Designing an antibody Fv against a YdhG-like protein

The target is a YdhG-like domain-containing protein from Micrococcales, possibly a single domain of it. The site spans helical, strand and loop surfaces, mixing aromatic side chains with lysines and arginines. All structures and outcomes here are model predictions, and none has been tested experimentally.

Target sequence: MAGKRSEGADETAVRAYLEQSPPPGQDRYALIRSAVHAQLPPSRVSERLSYKMPTFFVDAKVLLHVGLWEEHLAIYPVPESGTDAALTEDLEPYRKGKGTLHFRYADDWPVELINRIVAAHIARRS

Starting Fv: VH: QVQLVQSGAEVKKPGSSVKVSCKASGGGFGDYLTGWVRQAPGQGLEWVGSVLPIFDIINYARKFQGRVTITADKSSNIAYMELTSLRFEDTAVYYCARIPEDDDDTDYYEDLDNKDVWGQGTTVTVSS VL: QSALTQPPSASGSPGQSVTISCTGTYNFISKHNDVSWYQQHAGKVPKLMIFEDNKRPSGVPDRFSGSKSGNTASLTVSGLQAEDEADYYCSSEARNFSPYVFGGGTKLTVL

Predicted starting complex, target first:
């Protein structure tokens, strides 16, 4: 691990990243943040940049990364299905290669699928 | 100890293509950003592009978009850079490099060294 | 015509400090971009000296430091030594691994 991080510096870095992102990307990021906080207590969750993109951590371990690109939001990595047997198939329209999910800003936001993605990542950490 | 070994020198005609390989040994580079940098004789450094194989993130410098393809094969630990429609000004040494990342979760990804590693360079000469 | 402007040369005597500047437009150097610095001795491969504006990779002496203010990044070499004589390049590293520019380079001479 790198040296001790200040909470203010991490928050400032994520905010700076979001400010230069397309507005629909900012909106979708906020929805992912809400989905994470709906499923985890705040004391277990932190946000900072990792791989030069916003990253959610649970208990100091990576939960998922979010990249805000010109025309889409990406989630990395693709979650393991775990007990959600249909997840892998339902993710296929959004899959880009083995490690990436793309959500175009032009498309409707798949709220329930996002919740399932977050749940699957959480399940792997527990 | 990670080492990057590149394919050998190439002499090409204008309009042709070159594909340079970069093989990692002593460790993989699936979780590492692999950059491609070139240097024309007597000139400075110039980014060509990069790949981060774990997430399939590939980026090209604007100057090379449409002429360059960068790929990586995580299973074989080989990255490739292919440059098409070669011009005389593409004569350069082409480097691959593994660029360090400030990753806080080594249990989730390969243990990342914060030290860069460079290939020895591949000389590409474009002449008639 | 690089998007990042560096002085073509800089010099100092052993033991002195020298600062090399790297200036870009807002799109290339701002609070939203990371800057890296590379050292290259004649005939050698480049070596990363600074990444993410001010971080040193393992093995880089703490006499090398980086900073960024406004549209200018700076590399400061303190306690100048003969082996510091090399070319130095800044690079703008944009978000999501898109660092697609180098500066033109600065030849540092140790007098």
């Amino acid at each position: 691990m790198a040296g001790k991080r200040s909470e203010g510096a991490d928050e400032t870095a994520v905010r700076a990243y979001l400010e230069q992102s397309p507005p629909p990307g900012q909106d979708r990021y906020a929805l992912i943040r809400s989905a994470v906080h709906a499923q985890l207590p705040p004391s277990r969750v932190s946000e900072r940049l990792s791989y030069k993109m916003p990253t959610f951590f649970v208990d100091a371990k990576v939960l998922l990364h979010v990249g805000l690109w010109e025309e889409h939001l990406a989630i990395y990595p693709v979650p393991e299905s775990g007990t959600d047997a249909a997840l892998t198939e339902d993710l296929e329209p959004y899959r880009k290669g083995k490690g990436t999910l793309h959500f175009r800003y032009a498309d409707d936001w798949p709220v329930e699928l996002i919740n399932r993605i977050v749940a699957a990542h959480i399940a792997r950490r527990s | 100890q990670v080492q990057l070994v590149q394919s050998g020198a190439e002499v090409k005609k204008p309009g042709s293509s070159v594909k340079v390989s970069c093989k990692a040994s002593g460790g993989g580079f699936g979780d590492y950003l692999t950059g491609w940098v070139r240097q024309a004789p007597g000139q400075g450094l110039e980014w060509v592009g990069s790949v981060l194989p774990i997430f399939d993130i590939i980026n090209y410098a604007r100057k090379f978009q449409g002429r360059v393809t960068i790929t990586a094969d995580k299973s074989s630990n080989i990255a490739y850079m292919e440059l098409t429609s070669l011009r005389f000004e593409d004569t350069a040494v082409y480097y691959c490099a593994r660029i360090p990342e400030d990753d806080d979760d080594t249990d989730y990804y390969e243990d990342l060294d914060n030290k860069d590693v460079w290939g020895q360079g591949t000389t590409v000469t474009v002449s008639s | 015509q690089s998007a990042l402007t560096q002085p073509p040369s800089a010099s100092g005597s052993p033991g002195q400090s020298v600062t090399i500047s790297c200036t870009g437009t807002y799109n290339f150097i701002s609070k939203h971009n990371d800057v890296s610095w590379y050292q290259q001795h004649a005939g050698k491969v480049p070596k990363l000296m600074i990444f993410e504006d001010n971080k040193r990779p393992s093995g880089v002496p703490d006499r090398f430091s980086g900073s960024k203010s406004g549209n200018t990044a700076s590399l400061t070499v303190s306690g100048l030594q003969a082996e510091d004589e090399a070319d130095y390049y800044c690079s703008s590293e944009a978000r999501n691994f898109s660092p697609y520019v180098f500066g033109g380079g600065t030849k540092l001479t140790v007098l």

Binder residues are marked HC (heavy chain) or LC (light chain), and unmarked residues belong to the target. Numbering runs sequentially along each chain. Each step modifies the running best, initially the starting Fv, and is compared with it.

At the outset, CDR-H2 lies against Tyr51, His65, Trp69 and Tyr76, while the aspartates of CDR-H3 pair with basic residues. The light chain meets Lys52 and the helical stretch from Ala16 to Gln20.

Problem: What happens on swapping LC Glu52 to Gly in CDR-L2 and LC Asn96 to Tyr in CDR-L3?

Solution: Predicted binding is much weaker. LC Glu52 only grazes Lys52, but LC Asn96 packs against Tyr17 and Trp69 and hydrogen-bonds to Tyr17 and the Leu68 backbone. The variant cannot be placed reliably on the target, so its contacts are unknown. Losing the well-connected amide is a plausible cause, though the swaps are not separated.

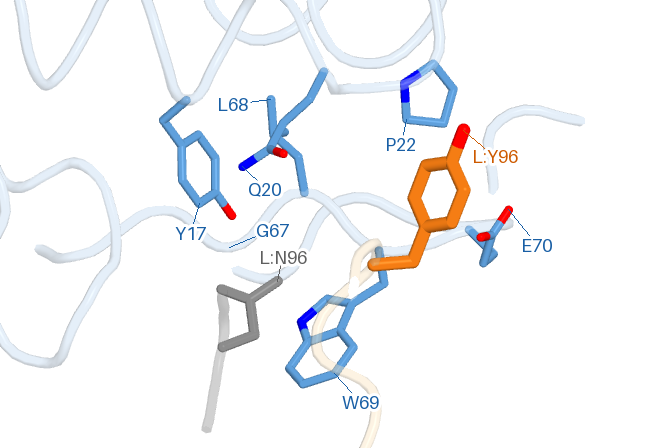
LC Asn96 to Tyr, overlaid on the earlier pose near Tyr17, Leu68 and Trp69, with the old side chain gray, the new one orange and target residues blue. In every panel, a dashed line is a polar contact in that particular model; the discussion ignores those that don't recur across predictions.

Problem: How does LC Asn96 to Trp fare on its own?

Solution: It underperforms in silico. The indole rests against Gln20, Ser21 and Pro22, giving up the asparagine's hydrogen bonds and its packing with Tyr17 and Trp69. The ring seems too large for the space the amide occupies, and its new contacts apparently do not compensate.

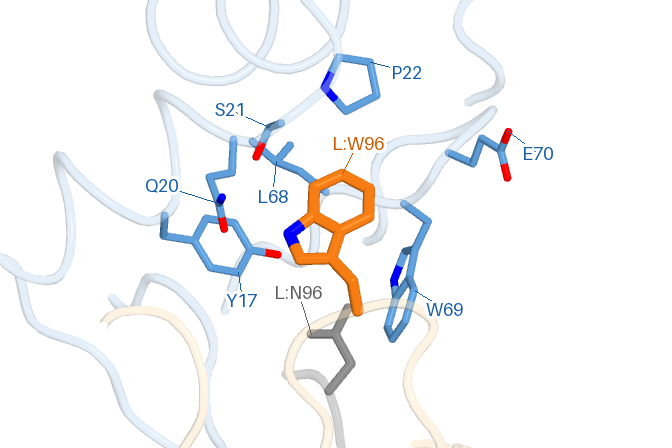
LC Asn96 to Trp near Tyr17, Gln20, Ser21 and Pro22, with the old binder overlaid on the new pose.

Problem: Next door in CDR-L3, what comes of LC Phe97 to Leu?

Solution: The swap is computed to be favorable and joins the running best. Leucine lies against Tyr51 and Lys52 just as phenylalanine does, and LC Arg95 gains a hydrogen bond to the Tyr17 backbone. A smaller hydrophobic side chain may let the loop settle more closely.

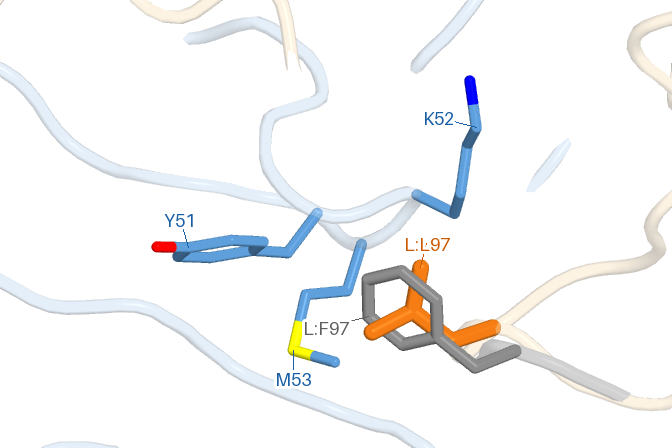
LC Phe97 to Leu beside Tyr51, Lys52 and Met53.

Problem: What about HC Phe55 to Ile in CDR-H2?

Solution: Predicted binding is weaker. HC Phe55 spans Tyr51, His65, Tyr76 and Pro77, and its backbone hydrogen-bonds to Thr100. Isoleucine keeps only Tyr51 and His65. Despite a few new contacts elsewhere, HC Asp31 and HC Glu101 also lose hydrogen bonds to Tyr51. This broad patch probably needs a ring's reach.

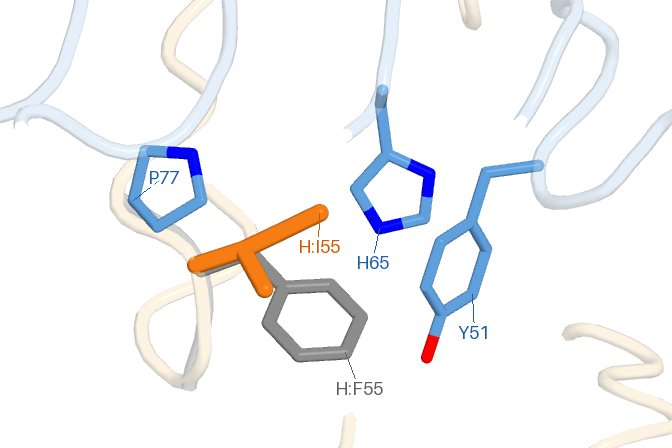
HC Phe55 to Ile near Tyr51, His65 and Pro77, with the old binder overlaid on the new pose.

Problem: What follows from HC Leu52 to His in CDR-H2 together with LC Arg95 to His in CDR-L3?

Solution: The pair underperforms badly in silico. HC Leu52 packs against Tyr51, while LC Arg95 lies along Tyr17 and Ser21, hydrogen-bonding to Ser21 and the backbones of Tyr17 and Leu68. No dependable pose emerges for the variant. Histidine is more polar than leucine and shorter than arginine, so either swap could be responsible.

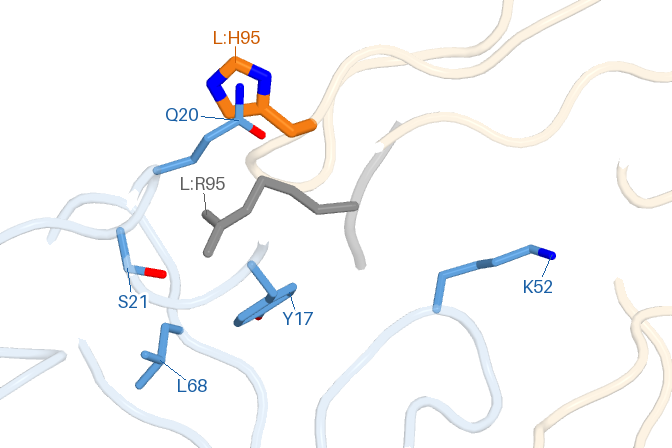
LC Arg95 to His, overlaid on the earlier pose near Tyr17, Ser21 and Leu68.

Problem: Does reversing a charge in CDR-H3, HC Asp103 to Lys, matter?

Solution: Predicted binding is about the same, and the running best stands. The aspartate only brushes Val62. Lysine reaches across to pack against Tyr51, while HC Glu101 loses its hydrogen bond to that residue's backbone. Gain and loss may cancel, and there is no salt bridge here to break.

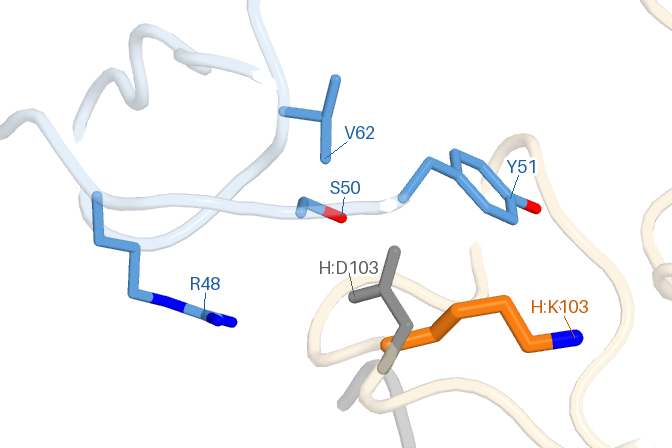
HC Asp103 to Lys near Arg48, Tyr51 and Val62.

Problem: Farther along CDR-H3, what does HC Tyr108 to Leu do?

Solution: It is computed to be roughly neutral and is not kept. Tyrosine touches Val62, Pro77, Arg124 and Arg125, whereas leucine retains just Val62. Elsewhere HC Asp102 gains a salt bridge to Arg5, though positive LC Lys55 also approaches that arginine. The ring's outer contacts may be dispensable, or offset by these adjustments.

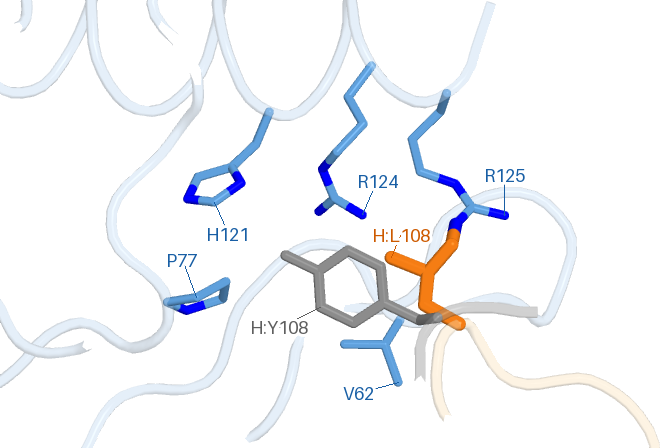
HC Tyr108 to Leu near Val62, Pro77, Arg124 and Arg125.

Problem: What is the result of HC Phe55 to Tyr with HC Asp107 to Tyr in CDR-H3?

Solution: The combination is computed to be unfavorable. HC Tyr55 preserves the ring's packing and hydrogen-bonds to His65, but lacks the bond to Thr100. HC Tyr107 forfeits the aspartate's salt bridge to Lys61 and scarcely reaches Lys4. The binder shifts, and HC Tyr109 stops packing against Tyr51 and Val62. The lost charge pair may matter, but neither swap is isolated.

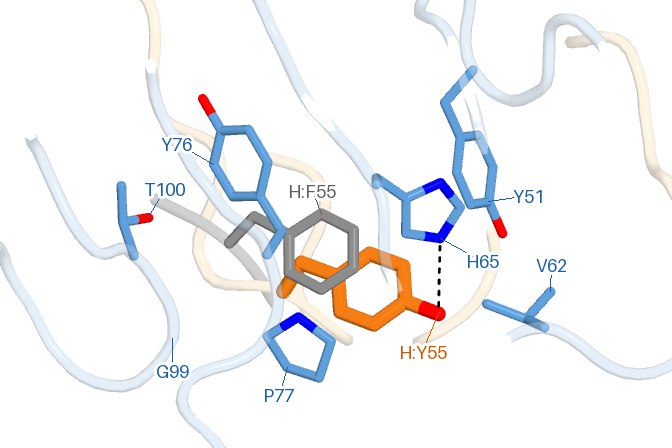
HC Phe55 to Tyr among Tyr51, His65, Tyr76 and Pro77.

Problem: How does LC Asn96 to Val compare?

Solution: Predicted binding is far weaker. Valine packs against Tyr17 and Lys52, but the hydrogen bonds to Tyr17 and Leu68 disappear, as does a backbone-to-backbone bond with Lys52. Neighboring LC Arg95 loses hold of Tyr17 too. Valine is close to asparagine in size, which suggests that polar bonding matters as well as fit.

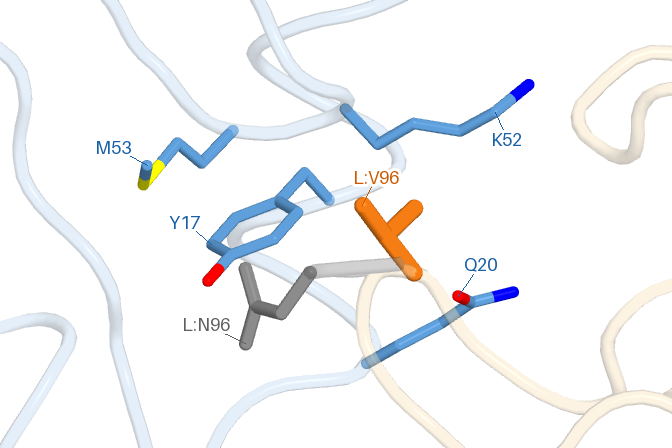
LC Asn96 to Val near Tyr17 and Lys52, with the old binder overlaid on the new pose.

Problem: In CDR-H1, what is the effect of HC Asp31 to Ile?

Solution: It outperforms the running best in silico and is carried forward. Both residues hydrogen-bond to Tyr51 through their backbone, which needs no particular side chain. The contacts are unchanged and do not explain the gain.

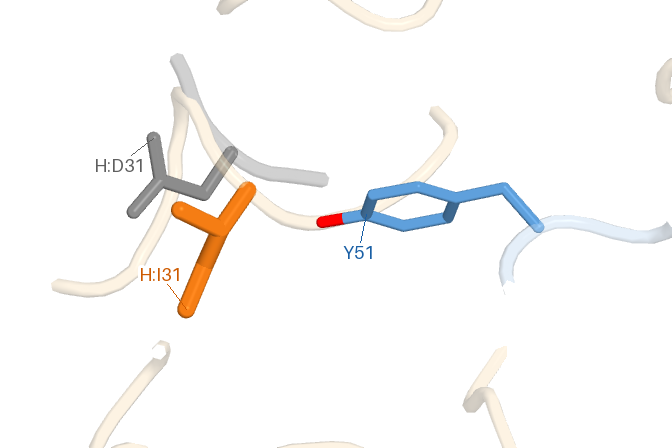
HC Asp31 to Ile beside Tyr51.

Problem: What does lengthening an acid, HC Asp103 to Glu, bring?

Solution: Predicted binding is essentially unchanged, so the aspartate stays. It has no consistent partner on the target, and glutamate merely skims Met1. HC Asp107 gains a salt bridge to Arg125 without evident benefit. HC position 103 appears peripheral.

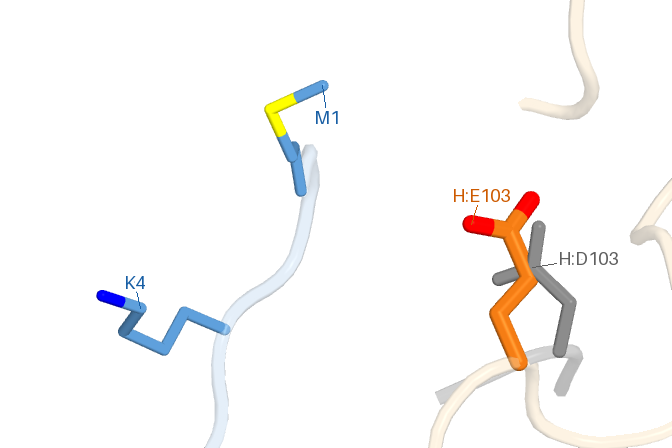
HC Asp103 to Glu near Met1 and Lys4.

Problem: What happens with LC Asn96 to Pro?

Solution: The swap is computed to be strongly unfavorable. Proline touches Tyr17 and Lys52 but makes none of the asparagine's hydrogen bonds, and LC Leu97 trades Tyr51 for Trp69. With neither a side-chain amide nor a backbone NH, proline probably cannot anchor this loop.

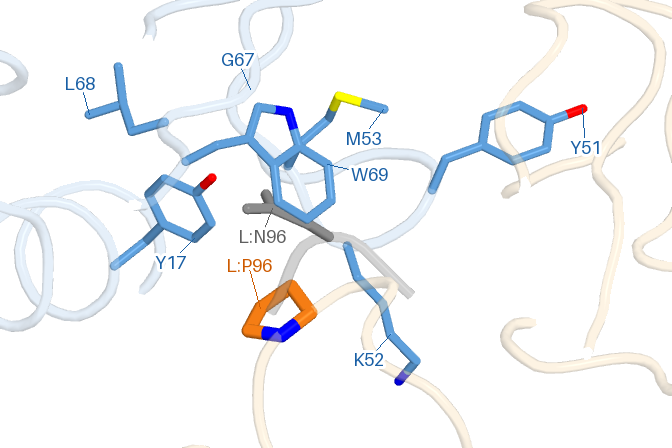
LC Asn96 to Pro near Tyr17, Lys52, Leu68 and Trp69.

Problem: What comes of pairing LC His32 to Leu in CDR-L1 with LC Arg95 to His?

Solution: The variant underperforms by a wide margin in silico. LC His32 hydrogen-bonds to the Ala16 backbone and packs against Ala16 and Gln20, but leucine keeps only Gln20. LC His95 retains packing with Tyr17 and none of the arginine's hydrogen bonds. Both swaps strip polar contacts from the same region, a likely cause, though their shares are unknown.

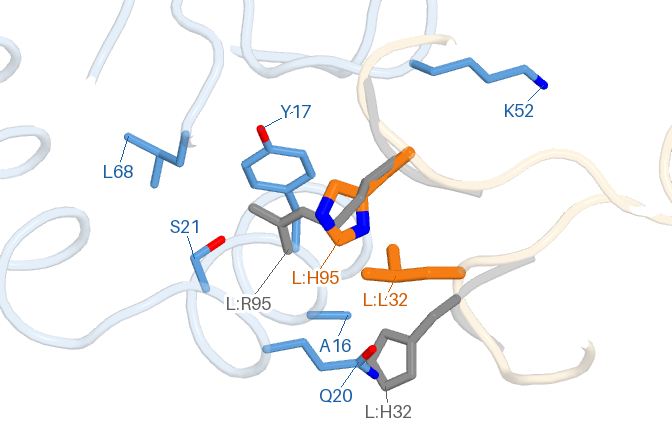
LC His32 to Leu and LC Arg95 to His near Ala16, Tyr17, Gln20 and Ser21.

Problem: How do HC Ile57 to Val in CDR-H2 and HC Tyr108 to Met fare together?

Solution: Predicted binding is much weaker. Valine, one carbon shorter, keeps Tyr76 but loses Trp69. Methionine keeps Val62 and adds Phe57, giving up the tyrosine's packing and hydrogen bond with Arg124. LC Arg95 also loses its bond to Leu68. Since leucine is tolerated at HC position 108, suspicion leans toward the valine, but methionine is not cleared.

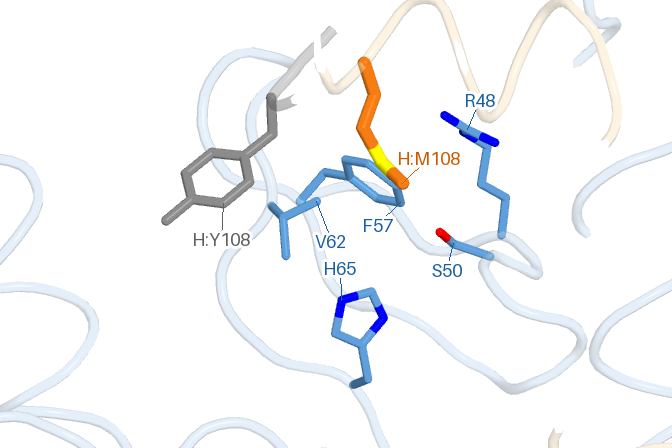
HC Tyr108 to Met near Phe57 and Val62, with the old binder overlaid on the new pose.

Problem: What results from HC Asp103 to Lys combined with LC Ala94 to Gly in CDR-L3?

Solution: Predicted binding is stronger, and both swaps are kept. Lysine makes glancing contact with Tyr51, where the aspartate has no stable partner. Glycine, like alanine, only grazes Lys52, and LC Glu93 stops packing against that lysine. These contacts do not account for the gain. The lysine alone is neutral in an earlier background, hinting at glycine's flexibility or a joint effect.

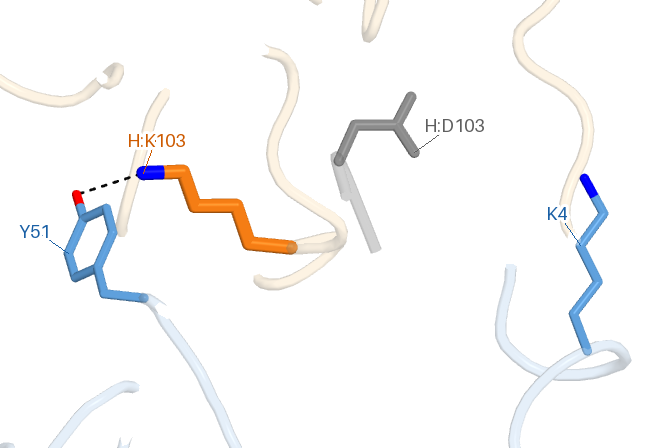
HC Asp103 to Lys near Lys4 and Tyr51.

The overall best design carries HC Asp31 to Ile, HC Asp103 to Lys, LC Ala94 to Gly and LC Phe97 to Leu. It far outperforms the starting Fv in silico, with a confidently modelled interface.

Final Fv: VH: QVQLVQSGAEVKKPGSSVKVSCKASGGGFGIYLTGWVRQAPGQGLEWVGSVLPIFDIINYARKFQGRVTITADKSSNIAYMELTSLRFEDTAVYYCARIPEDKDDTDYYEDLDNKDVWGQGTTVTVSS VL: QSALTQPPSASGSPGQSVTISCTGTYNFISKHNDVSWYQQHAGKVPKLMIFEDNKRPSGVPDRFSGSKSGNTASLTVSGLQAEDEADYYCSSEGRNLSPYVFGGGTKLTVL

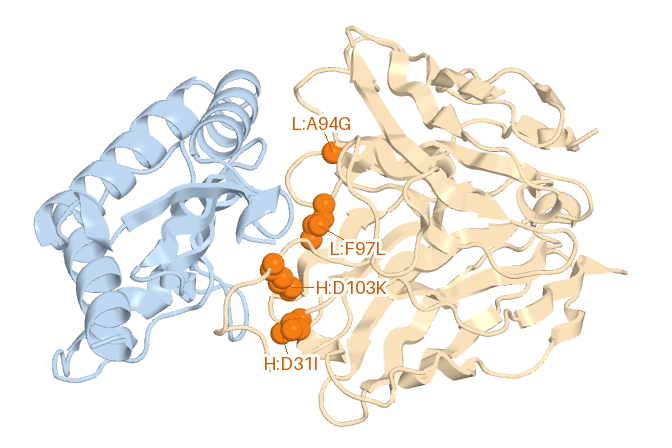
The final complex, with the target pale blue, the binder pale orange and side chains that differ from the start as orange spheres.

What does this target want from a binder? The predictions favor a polar anchor around Tyr17 and Leu68, above all the small amide of LC Asn96, where bulky rings, valine and proline are to be avoided. LC Arg95 and LC His32 add hydrogen bonds nearby and look worth keeping, although they change only in paired swaps.

Around Tyr51, Trp69 and Tyr76, the predictions favor well-sized hydrophobic groups: a ring at HC position 55, leucine at LC position 97 and probably the existing HC Leu52 and HC Ile57. Shortening HC Phe55 or HC Ile57 looks risky. Isoleucine is preferred to aspartate at HC position 31, for reasons the contacts leave open.

The final model also pairs acids with basic residues: HC Asp102 with Arg5, HC Asp105 with Arg48, HC Asp107 with Arg125, and LC Asp34 and LC Glu93 with Lys52. HC position 103 accepts either charge, and HC position 108 tolerates leucine. Overall, the predictions favor preserving the hydrogen-bond network and aromatic packing while adjusting the residues around them.